Q: The target is a response regulatory domain-containing protein from Alphaproteobacteria: MQIGVERSKAVDQRRVFVVDDDEITRAALQFMLHDKIETHELATPEEAFAGGVDGLKPHVALLGASFLKLKGPTLIGEFAAHFPDVRILIVCDKHDWPTAVEGIKAGAQGALLKPLTLEAVRKKVDTILRRCGAPPIVQRSVRK

The starting binder is a nanobody, numbered sequentially and not by an antibody scheme: EVQLVESGGGLVQAGGSLRLSCVASGISLEDRMLAWYRQPPGNERDWVATILDDKTKYADSVKGRFTVSRDNAKNTLYLQMNSLEPEDTATYYCWDQDDMIWGQGTLVTVSS

Folding the sequences together gives this model.
Amino acid sequence: MQIGVERSKAVDQRRVFVVDDDEITRAALQFMLHDKIETHELATPEEAFAGGVDGLKPHVALLGASFLKLKGPTLIGEFAAHFPDVRILIVCDKHDWPTAVEGIKAGAQGALLKPLTLEAVRKKVDTILRRCGAPPIVQRSVRK
Amino acid sequence: EVQLVESGGGLVQAGGSLRLSCVASGISLEDRMLAWYRQPPGNERDWVATILDDKTKYADSVKGRFTVSRDNAKNTLYLQMNSLEPEDTATYYCWDQDDMIWGQGTLVTVSS
């Protein structure tokens, strides 16, 4: 038994927010993930911050690199402030990987490099949710 | 299962050089976004360098002194560290971005 009477549903339910201004990328990620994990599309970070999905909080945010270019890497800190314990993956074109590095330096956990494939996206999200490979020391935003 | 194992750390005098190795098992390092990070004693983990394909990017504090490279035949990521300074003292970790796996770390101590 877990969290009141809502057994594994309420406590173990994991959610992904796809926050990307490119409708095609957003729809592709939603399609790749929706049958494996609760996935919500948002067009902007502001929509996510304003409680845009009925006050739900994500465990993973897939964040379009265009927002980092527009708003700068401080956006990563804003996500962490609004969504404690969220794991952030930067979605960017392979040739623009330095933008992903800037996001990771600012606190994102990794990146999804385009072109996207079903297998790679599912594997990466599953990995970040399981927190495999957490550093031996410290940051306990890992496991479960 | 996937593992990354760093080696090559140790004690070296300022101005000296070391080459760190990160050997992977369970995956091929080819075509992956790979990085080195370091954690100075009592501090947070800092990014050092990233390599993807034949392109590299370095933290300002190590540019011109450190070189990241990959040997696909040996499935090994390297960090060549030259002109070492006491501020380079840290535990160094390799990072595989694709599987989000850290190595166990190797300690580098630079004495003055």
């Amino acid at each position: 038994m877990q969290i009141g009477v809502e057994r594994s549903k309420a406590v173990d339910q994991r959610r992904v927010f796809v926050v990307d201004d490119d409708e095609i990328t957003r729809a592709a990620l939603q399609f790749m993930l929706h049958d494996k994990i609760e996935t919500h599309e948002l067009a902007t970070p502001e929509e996510a911050f304003a409680g845009g999905v009925d006050g739900l909080k994500p465990h993973v945010a897939l964040l379009g690199a265009s927002f980092l270019k527009l708003k700068g890497p401080t956006l990563i800190g804003e996500f962490a402030a609004h969504f404690p314990d969220v794991r952030i993956l930067i979605v960017c074109d392979k040739h623009d990987w330095p933008t992903a590095v800037e996001g990771i330096k600012a606190g994102a956990q990794g990146a999804l490099l385009k072109p996207l494939t079903l297998e790679a996206v599912r594997k990466k999200v599953d990995t970040i949710l399981r927190r495999c490979g957490a550093p031996p020391i410290v940051q306990r935003s890992v496991r479960k | 299962e996937v593992q990354l194992v760093e080696s090559g750390g140790g004690l070296v005098q300022a101005g000296g050089s070391l080459r760190l190795s990160c050997v992977a098992s369970g995956i091929s390092l080819e075509d992956r976004m790979l990085a080195w990070y370091r954690q100075p004693p009592g501090n947070e983990r800092d990014w050092v360098a990233t390599i993807l394909d034949d392109k590299t990017k370095y933290a300002d504090s190590v540019k011109g002194r450190f070189t990241v490279s990959r040997d696909n035949a040996k499935n090994t990521l390297y960090l060549q560290m030259n002109s070492l300074e006491p501020e380079d003292t840290a535990t160094y970790y390799c990072w595989d971005q694709d599987d989000m796996i850290w190595g166990q770390g190797t300690l580098v101590t630079v004495s003055s």

How does it sit on the target?

A: Every structure and binding outcome here is computed, not measured. The binder's CDR2 gathers around the target's helical Trp97, which meets binder Thr50, Leu52, Lys55 and Lys57. Binder Asp53 and Lys57 form salt bridges with target Lys94 and Glu102, respectively.

In CDR3, binder Gln97 lies against a target strand at Gly110 and Ala111. It hydrogen-bonds to the Ala111 backbone, while its own backbone bonds to target Lys124. Binder Asp99 pairs with target Lys123, and binder Met100 rests among target Leu89, Gln109, Lys124 and Ile128. From the binder's framework, Trp47 covers target Val101 and Lys105, and Trp102 meets target Pro135.

Q: Is the binder's p.Asp98Trp mutant going to bind the target worse?

A: Yes, far worse, the predictions say. Binder Asp98 only grazes target Lys124, yet with tryptophan the nanobody has no reliable placement. The old contact explains little, though a bulky ring may be hard to fit here, and a negative charge near a lysine is lost. The starting design remains the parent sequence.

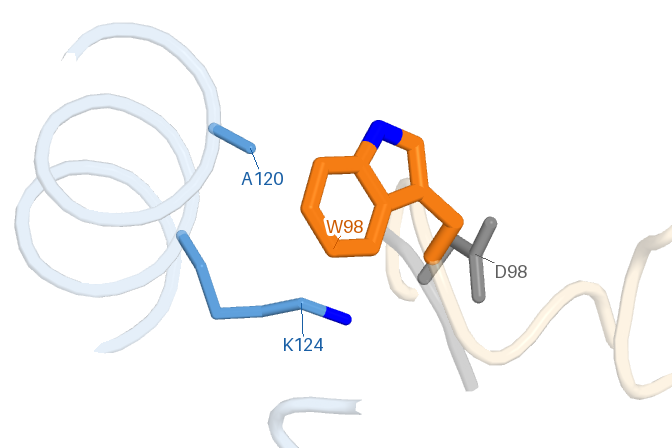
The p.Asp98Trp replacement beside target Ala120 and Lys124, with the old side chain gray, the new one orange and target residues blue. In every panel, a dashed line is a polar contact in that particular model; the text follows the consensus of the predictions, so the two can differ.

Q: Does p.Gln97Phe/p.Asp99Asn weaken or strengthen binding?

A: It greatly weakens predicted binding, and no convincing complex emerges. Phenylalanine's side chain cannot reproduce the hydrogen bond from binder Gln97 to target Ala111, and neutral asparagine cannot keep binder Asp99's salt bridge with target Lys123. Either loss could matter, and neither replacement is kept.

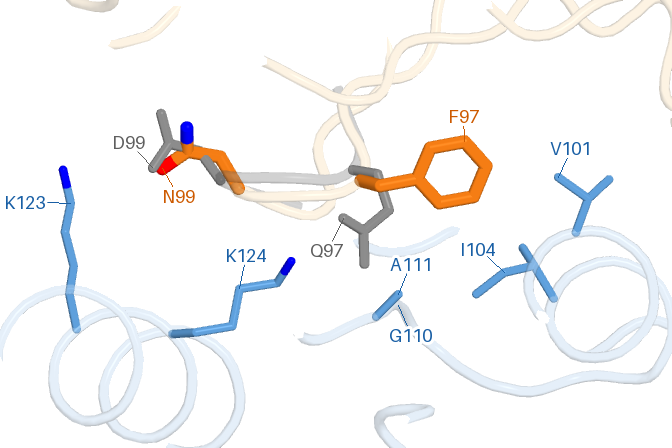
The p.Gln97Phe/p.Asp99Asn replacements with target Gly110, Ala111, Lys123 and Lys124.

Q: What's the binding verdict on p.Lys55Phe/p.Ile101Tyr?

A: Unfavorable: much weaker binding is expected. In the parent sequence, Lys55 leans on target Trp97, while Ile101 has no lasting partner on the target. The mutant's position is too uncertain to show what either new ring does, so the contacts leave the cause open. Both are dropped.

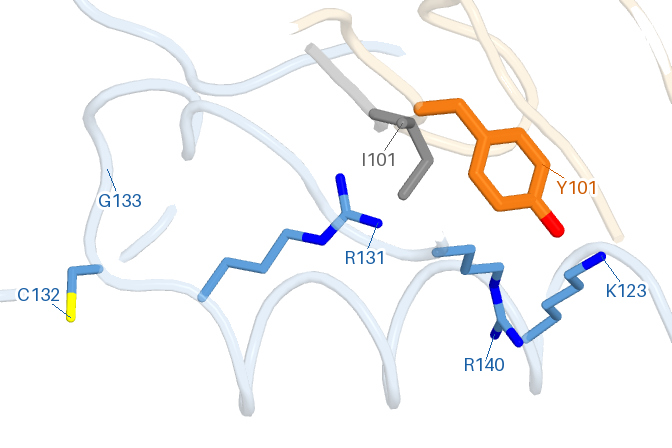
The p.Ile101Tyr replacement with target Lys123, Arg131 and Arg140.

Q: Is the p.Asp99Phe mutant going to bind worse?

A: Yes, it is predicted to bind far worse. Binder Asp99 offers a carboxylate to target Lys123, and with phenylalanine there is no dependable bound arrangement. A large nonpolar ring is probably a poor partner for that charged spot on the helix. The parent sequence stands.

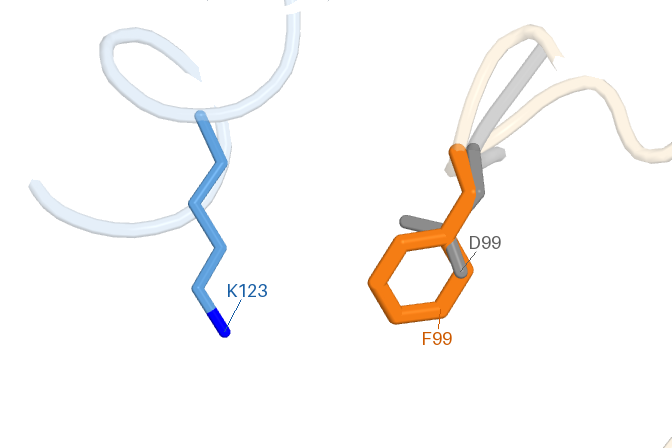
The p.Asp99Phe replacement beside target Lys123.

Q: Does p.Asp98Glu weaken or strengthen binding?

A: It strengthens predicted binding. Where binder Asp98 only brushes target Lys124, Glu98 makes a hydrogen bond to it through its own backbone. Glutamate keeps the charge and adds one methylene group, which may let the loop settle more comfortably against the lysine. This mutant becomes the parent sequence.

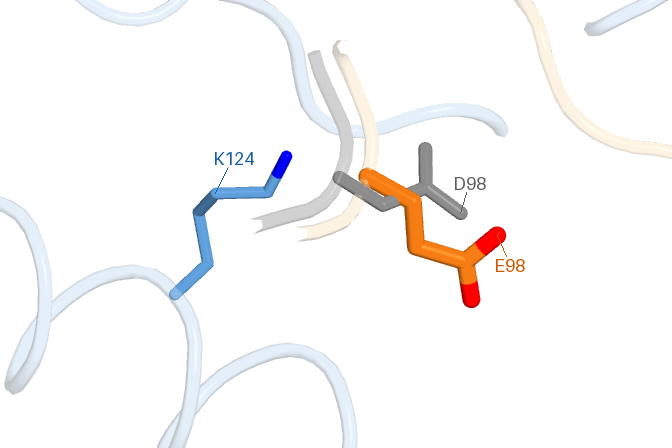
The p.Asp98Glu replacement beside target Lys124.

Q: What's the verdict on p.Leu52Tyr/p.Asp53Asn?

A: Indifferent: no real change in computed binding. Binder Tyr52 keeps leucine's contacts with target Lys94 and Trp97 and also reaches target Leu113. Binder Asn53 gives up aspartate's salt bridge to target Lys94 and finds no stable substitute. Extra packing may offset the lost charge pair, but neither replacement is seen alone. The parent sequence keeps Leu52 and Asp53.

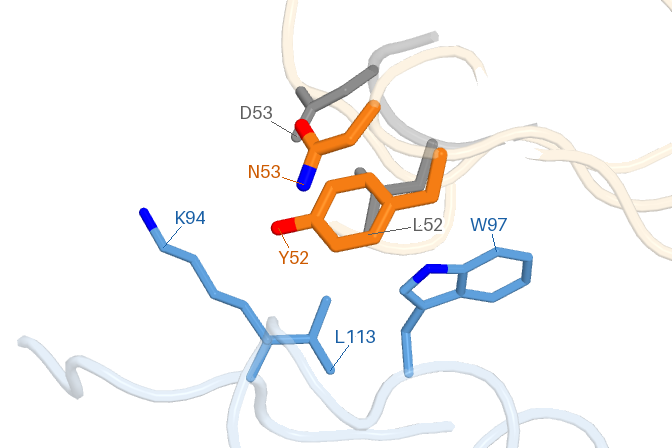
The p.Leu52Tyr/p.Asp53Asn replacements with target Lys94, Trp97 and Leu113.

Q: Is the p.Gln97Asn mutant going to bind worse?

A: No, it is expected to bind better. Like glutamine in the parent sequence, binder Asn97 sits against target Ala111, hydrogen-bonds to that residue's backbone, and uses its own backbone to bond to target Lys124. Those unchanged contacts don't explain the gain. Possibly the shorter amide makes the same bond with less flexibility to give up. Asn97 joins Glu98 in the parent sequence.

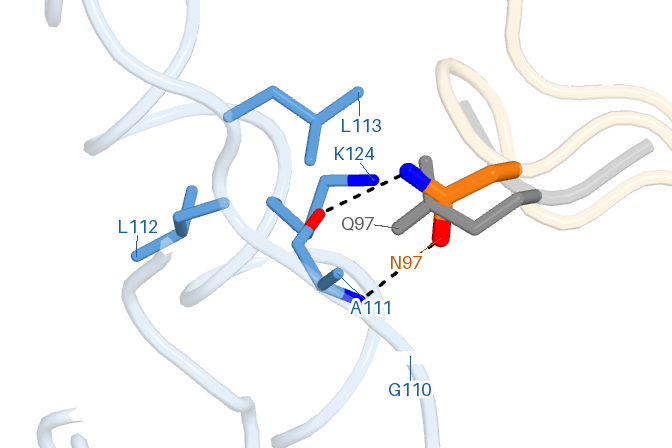
The p.Gln97Asn replacement with target Gly110, Ala111, Leu113 and Lys124.

Q: Does p.Asn97Thr weaken or strengthen binding?

A: It weakens modelled binding sharply. Binder Asn97 links target Ala111 and Lys124, whereas the threonine mutant cannot be placed with any certainty. Threonine is polar too, but its hydroxyl sits closer to the main chain on a branched carbon, so it may not reach the target strand as the amide does. Asn97 stays.

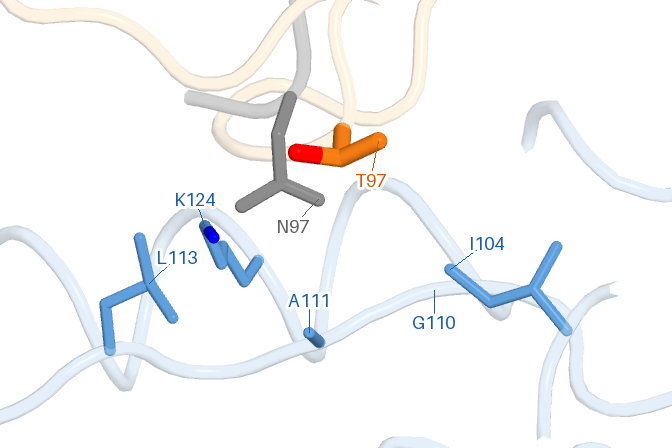
The p.Asn97Thr replacement with target Ile104, Gly110, Ala111 and Lys124.

Q: What's the binding verdict on p.Thr56Ile/p.Asn97Ser?

A: Unfavorable, with far weaker binding predicted. Binder position 56 only skims target Trp97 with either side chain. Binder Ser97 keeps the backbone bond to target Lys124 but loses both the hydrogen bond and the packing at target Ala111. Meanwhile, binder Glu98 trades its backbone bond to that lysine for a salt bridge. Serine may be too short to hold the strand, although a cost from isoleucine cannot be excluded. Neither is kept.

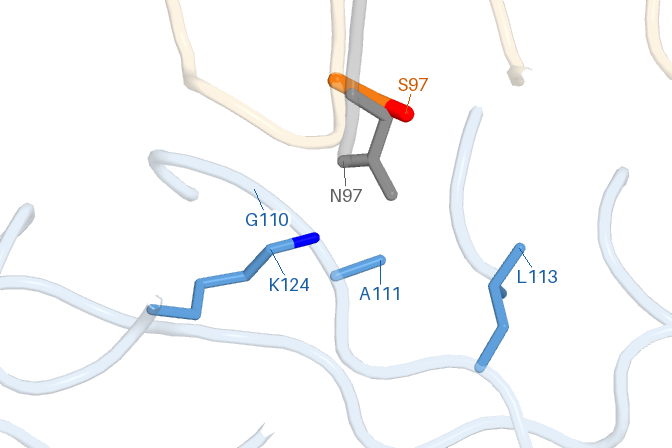
The p.Asn97Ser replacement with target Gly110, Ala111, Leu113 and Lys124.

Q: Is the p.Leu52Pro mutant going to bind worse?

A: Yes, far worse by prediction. Binder Leu52 lies against target Lys94 and Trp97, and with proline no trustworthy complex appears. Proline has less reach, restricts the backbone and lacks an amide hydrogen, so it may distort the CDR2 loop that surrounds the target's tryptophan. The parent sequence is unchanged.

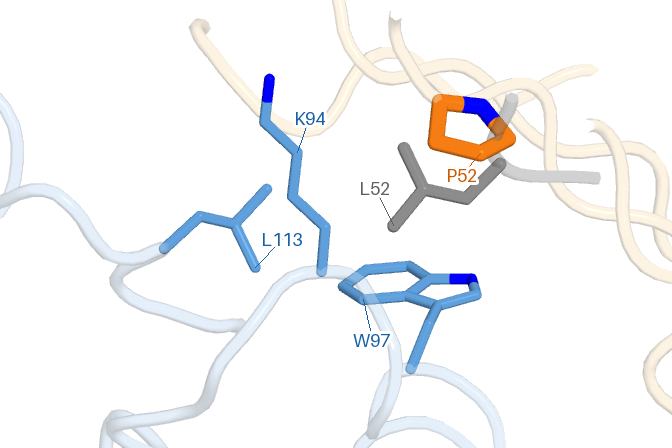
The p.Leu52Pro replacement with target Lys94, Trp97 and Leu113.

Q: Does p.Asp31Gly/p.Met100Ile weaken or strengthen binding?

A: It strengthens computed binding. Binder position 31, in CDR1, has no persistent target contact before or after. In the parent sequence, Met100 touches target Lys124, Thr127 and Ile128, and its backbone bonds to target Arg131. Binder Ile100 retains only the packing against Lys124, so the contacts don't account for the improvement. Branched isoleucine might steady CDR3, or glycine might relax CDR1, but the credit belongs to the pair. Both enter the parent sequence.

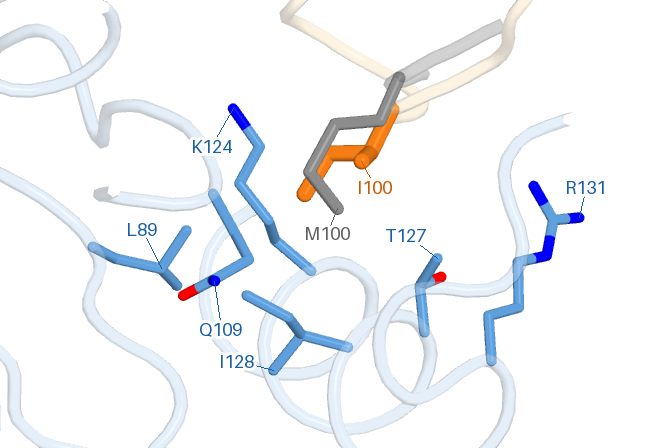
The p.Met100Ile replacement with target Lys124, Thr127, Ile128 and Arg131.

Q: What's the verdict on p.Asp99Gly?

A: Unfavorable: predicted binding is weaker. The salt bridge from binder Asp99 to target Lys123 disappears, and glycine makes only glancing contact with target Thr127. Binder Glu98 gains a salt bridge to target Lys124, apparently without making up the difference. Together with the phenylalanine mutant at 99, this suggests that the acid there matters, and it stays.

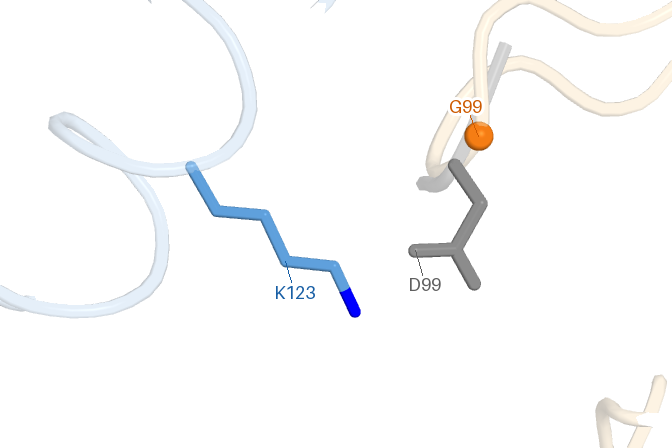
The p.Asp99Gly replacement beside target Lys123.

Q: Is the p.Thr50Tyr mutant going to bind worse?

A: Yes, it is modelled as binding much worse. Binder Tyr50 touches target Trp97 and Val101 just as threonine does, and binder Lys57 even gains contact with that valine. The contacts offer no clear cause, though the large ring may crowd a place against the helix that suits a small residue. The parent sequence keeps Thr50.

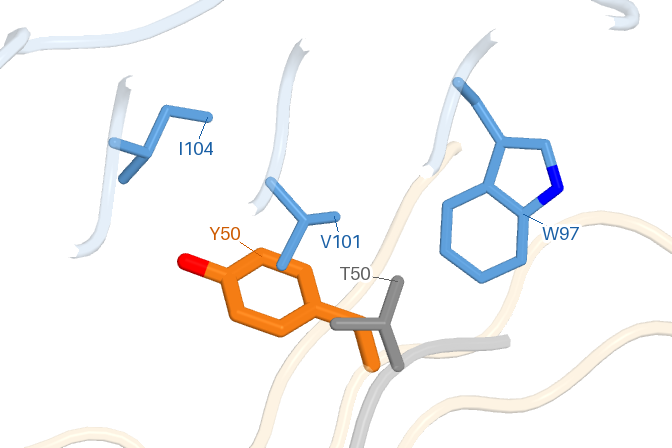
The p.Thr50Tyr replacement with target Trp97, Val101 and Ile104.

Q: Does p.Asp53Lys/p.Asn97Leu weaken or strengthen binding?

A: It weakens expected binding severely, leaving no well-defined placement. Lysine at binder position 53 puts a positive charge where aspartate pairs with target Lys94. Leucine at binder position 97 resembles asparagine in shape but has no side-chain amide to bond to target Ala111. Both are plausible liabilities, their shares are unknown, and neither is kept.

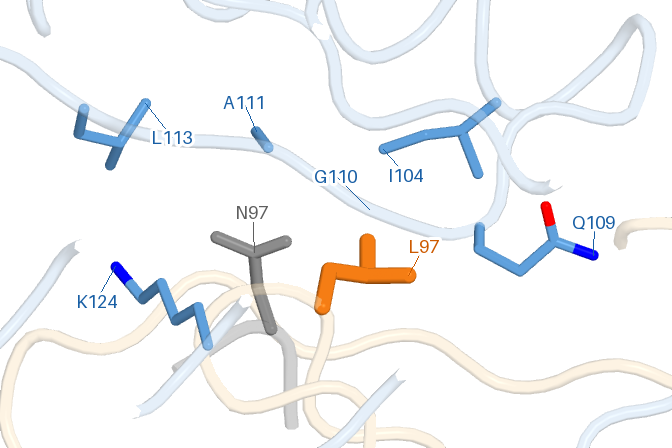
The p.Asn97Leu replacement with target Gln109, Gly110, Ala111 and Lys124.

Q: What's the binding verdict on p.Met33Phe/p.Asn97Phe?

A: Unfavorable: far weaker binding is computed. Binder Met33, in CDR1, nestles against target Trp97 and Leu113, while binder Asn97 holds target Ala111 and Lys124. With the two phenylalanines, the bound geometry is unresolved. Losing the amide would fit the other mutants at 97, but a rigid ring in place of flexible methionine may also contribute. The parent sequence stands.

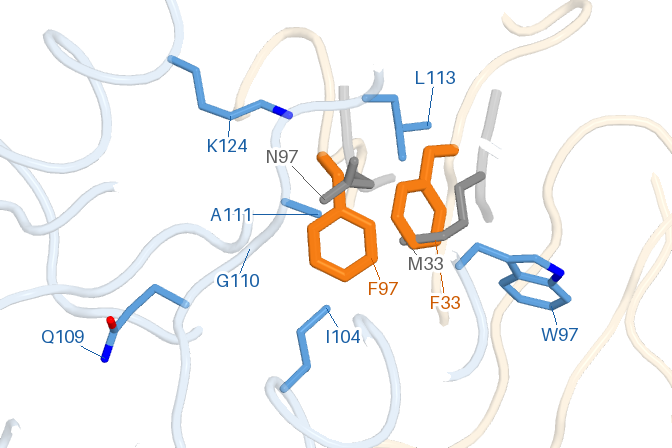
The p.Met33Phe/p.Asn97Phe replacements with target Trp97, Ala111, Leu113 and Lys124.

Q: Which design comes out best overall?

A: The one carrying p.Asp31Gly/p.Gln97Asn/p.Asp98Glu/p.Met100Ile, which has a confidently modelled interface and is predicted to bind far better than the start. Its sequence is: EVQLVESGGGLVQAGGSLRLSCVASGISLEGRMLAWYRQPPGNERDWVATILDDKTKYADSVKGRFTVSRDNAKNTLYLQMNSLEPEDTATYYCWDNEDIIWGQGTLVTVSS

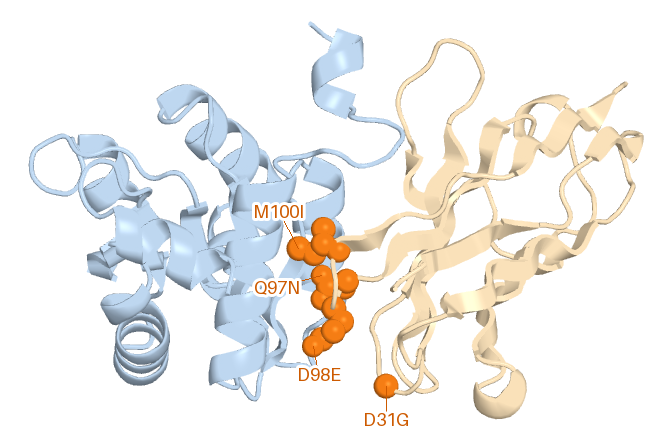
The whole final complex, with the target pale blue, the binder pale orange and the side chains that differ from the start as orange spheres.

Q: So what does this target want from a binder?

A: In CDR3, the predictions favor a short amide, Asn97, bonded to the target strand at Ala111, followed by Glu98 near target Lys124 and Asp99 paired with target Lys123. They also favor binder Gly31 and Ile100 taken together.

Around target Trp97, the favored design packs binder Met33, a small Thr50, Leu52, Lys55 and Lys57. Binder Asp53 pairs with target Lys94, although tyrosine at 52 with asparagine at 53 does about as well. Binder Arg45, Trp47, Trp95 and Trp102 add further packing, but no mutant probes their importance.

The predictions disfavor giving up the amide at binder position 97 or the acid at 99, bulky rings at 50 or 98, and proline at 52. On this surface they reward modest changes of length and shape that preserve the polar partnerships in CDR3, and extra contacts alone are a poor guide to predicted binding.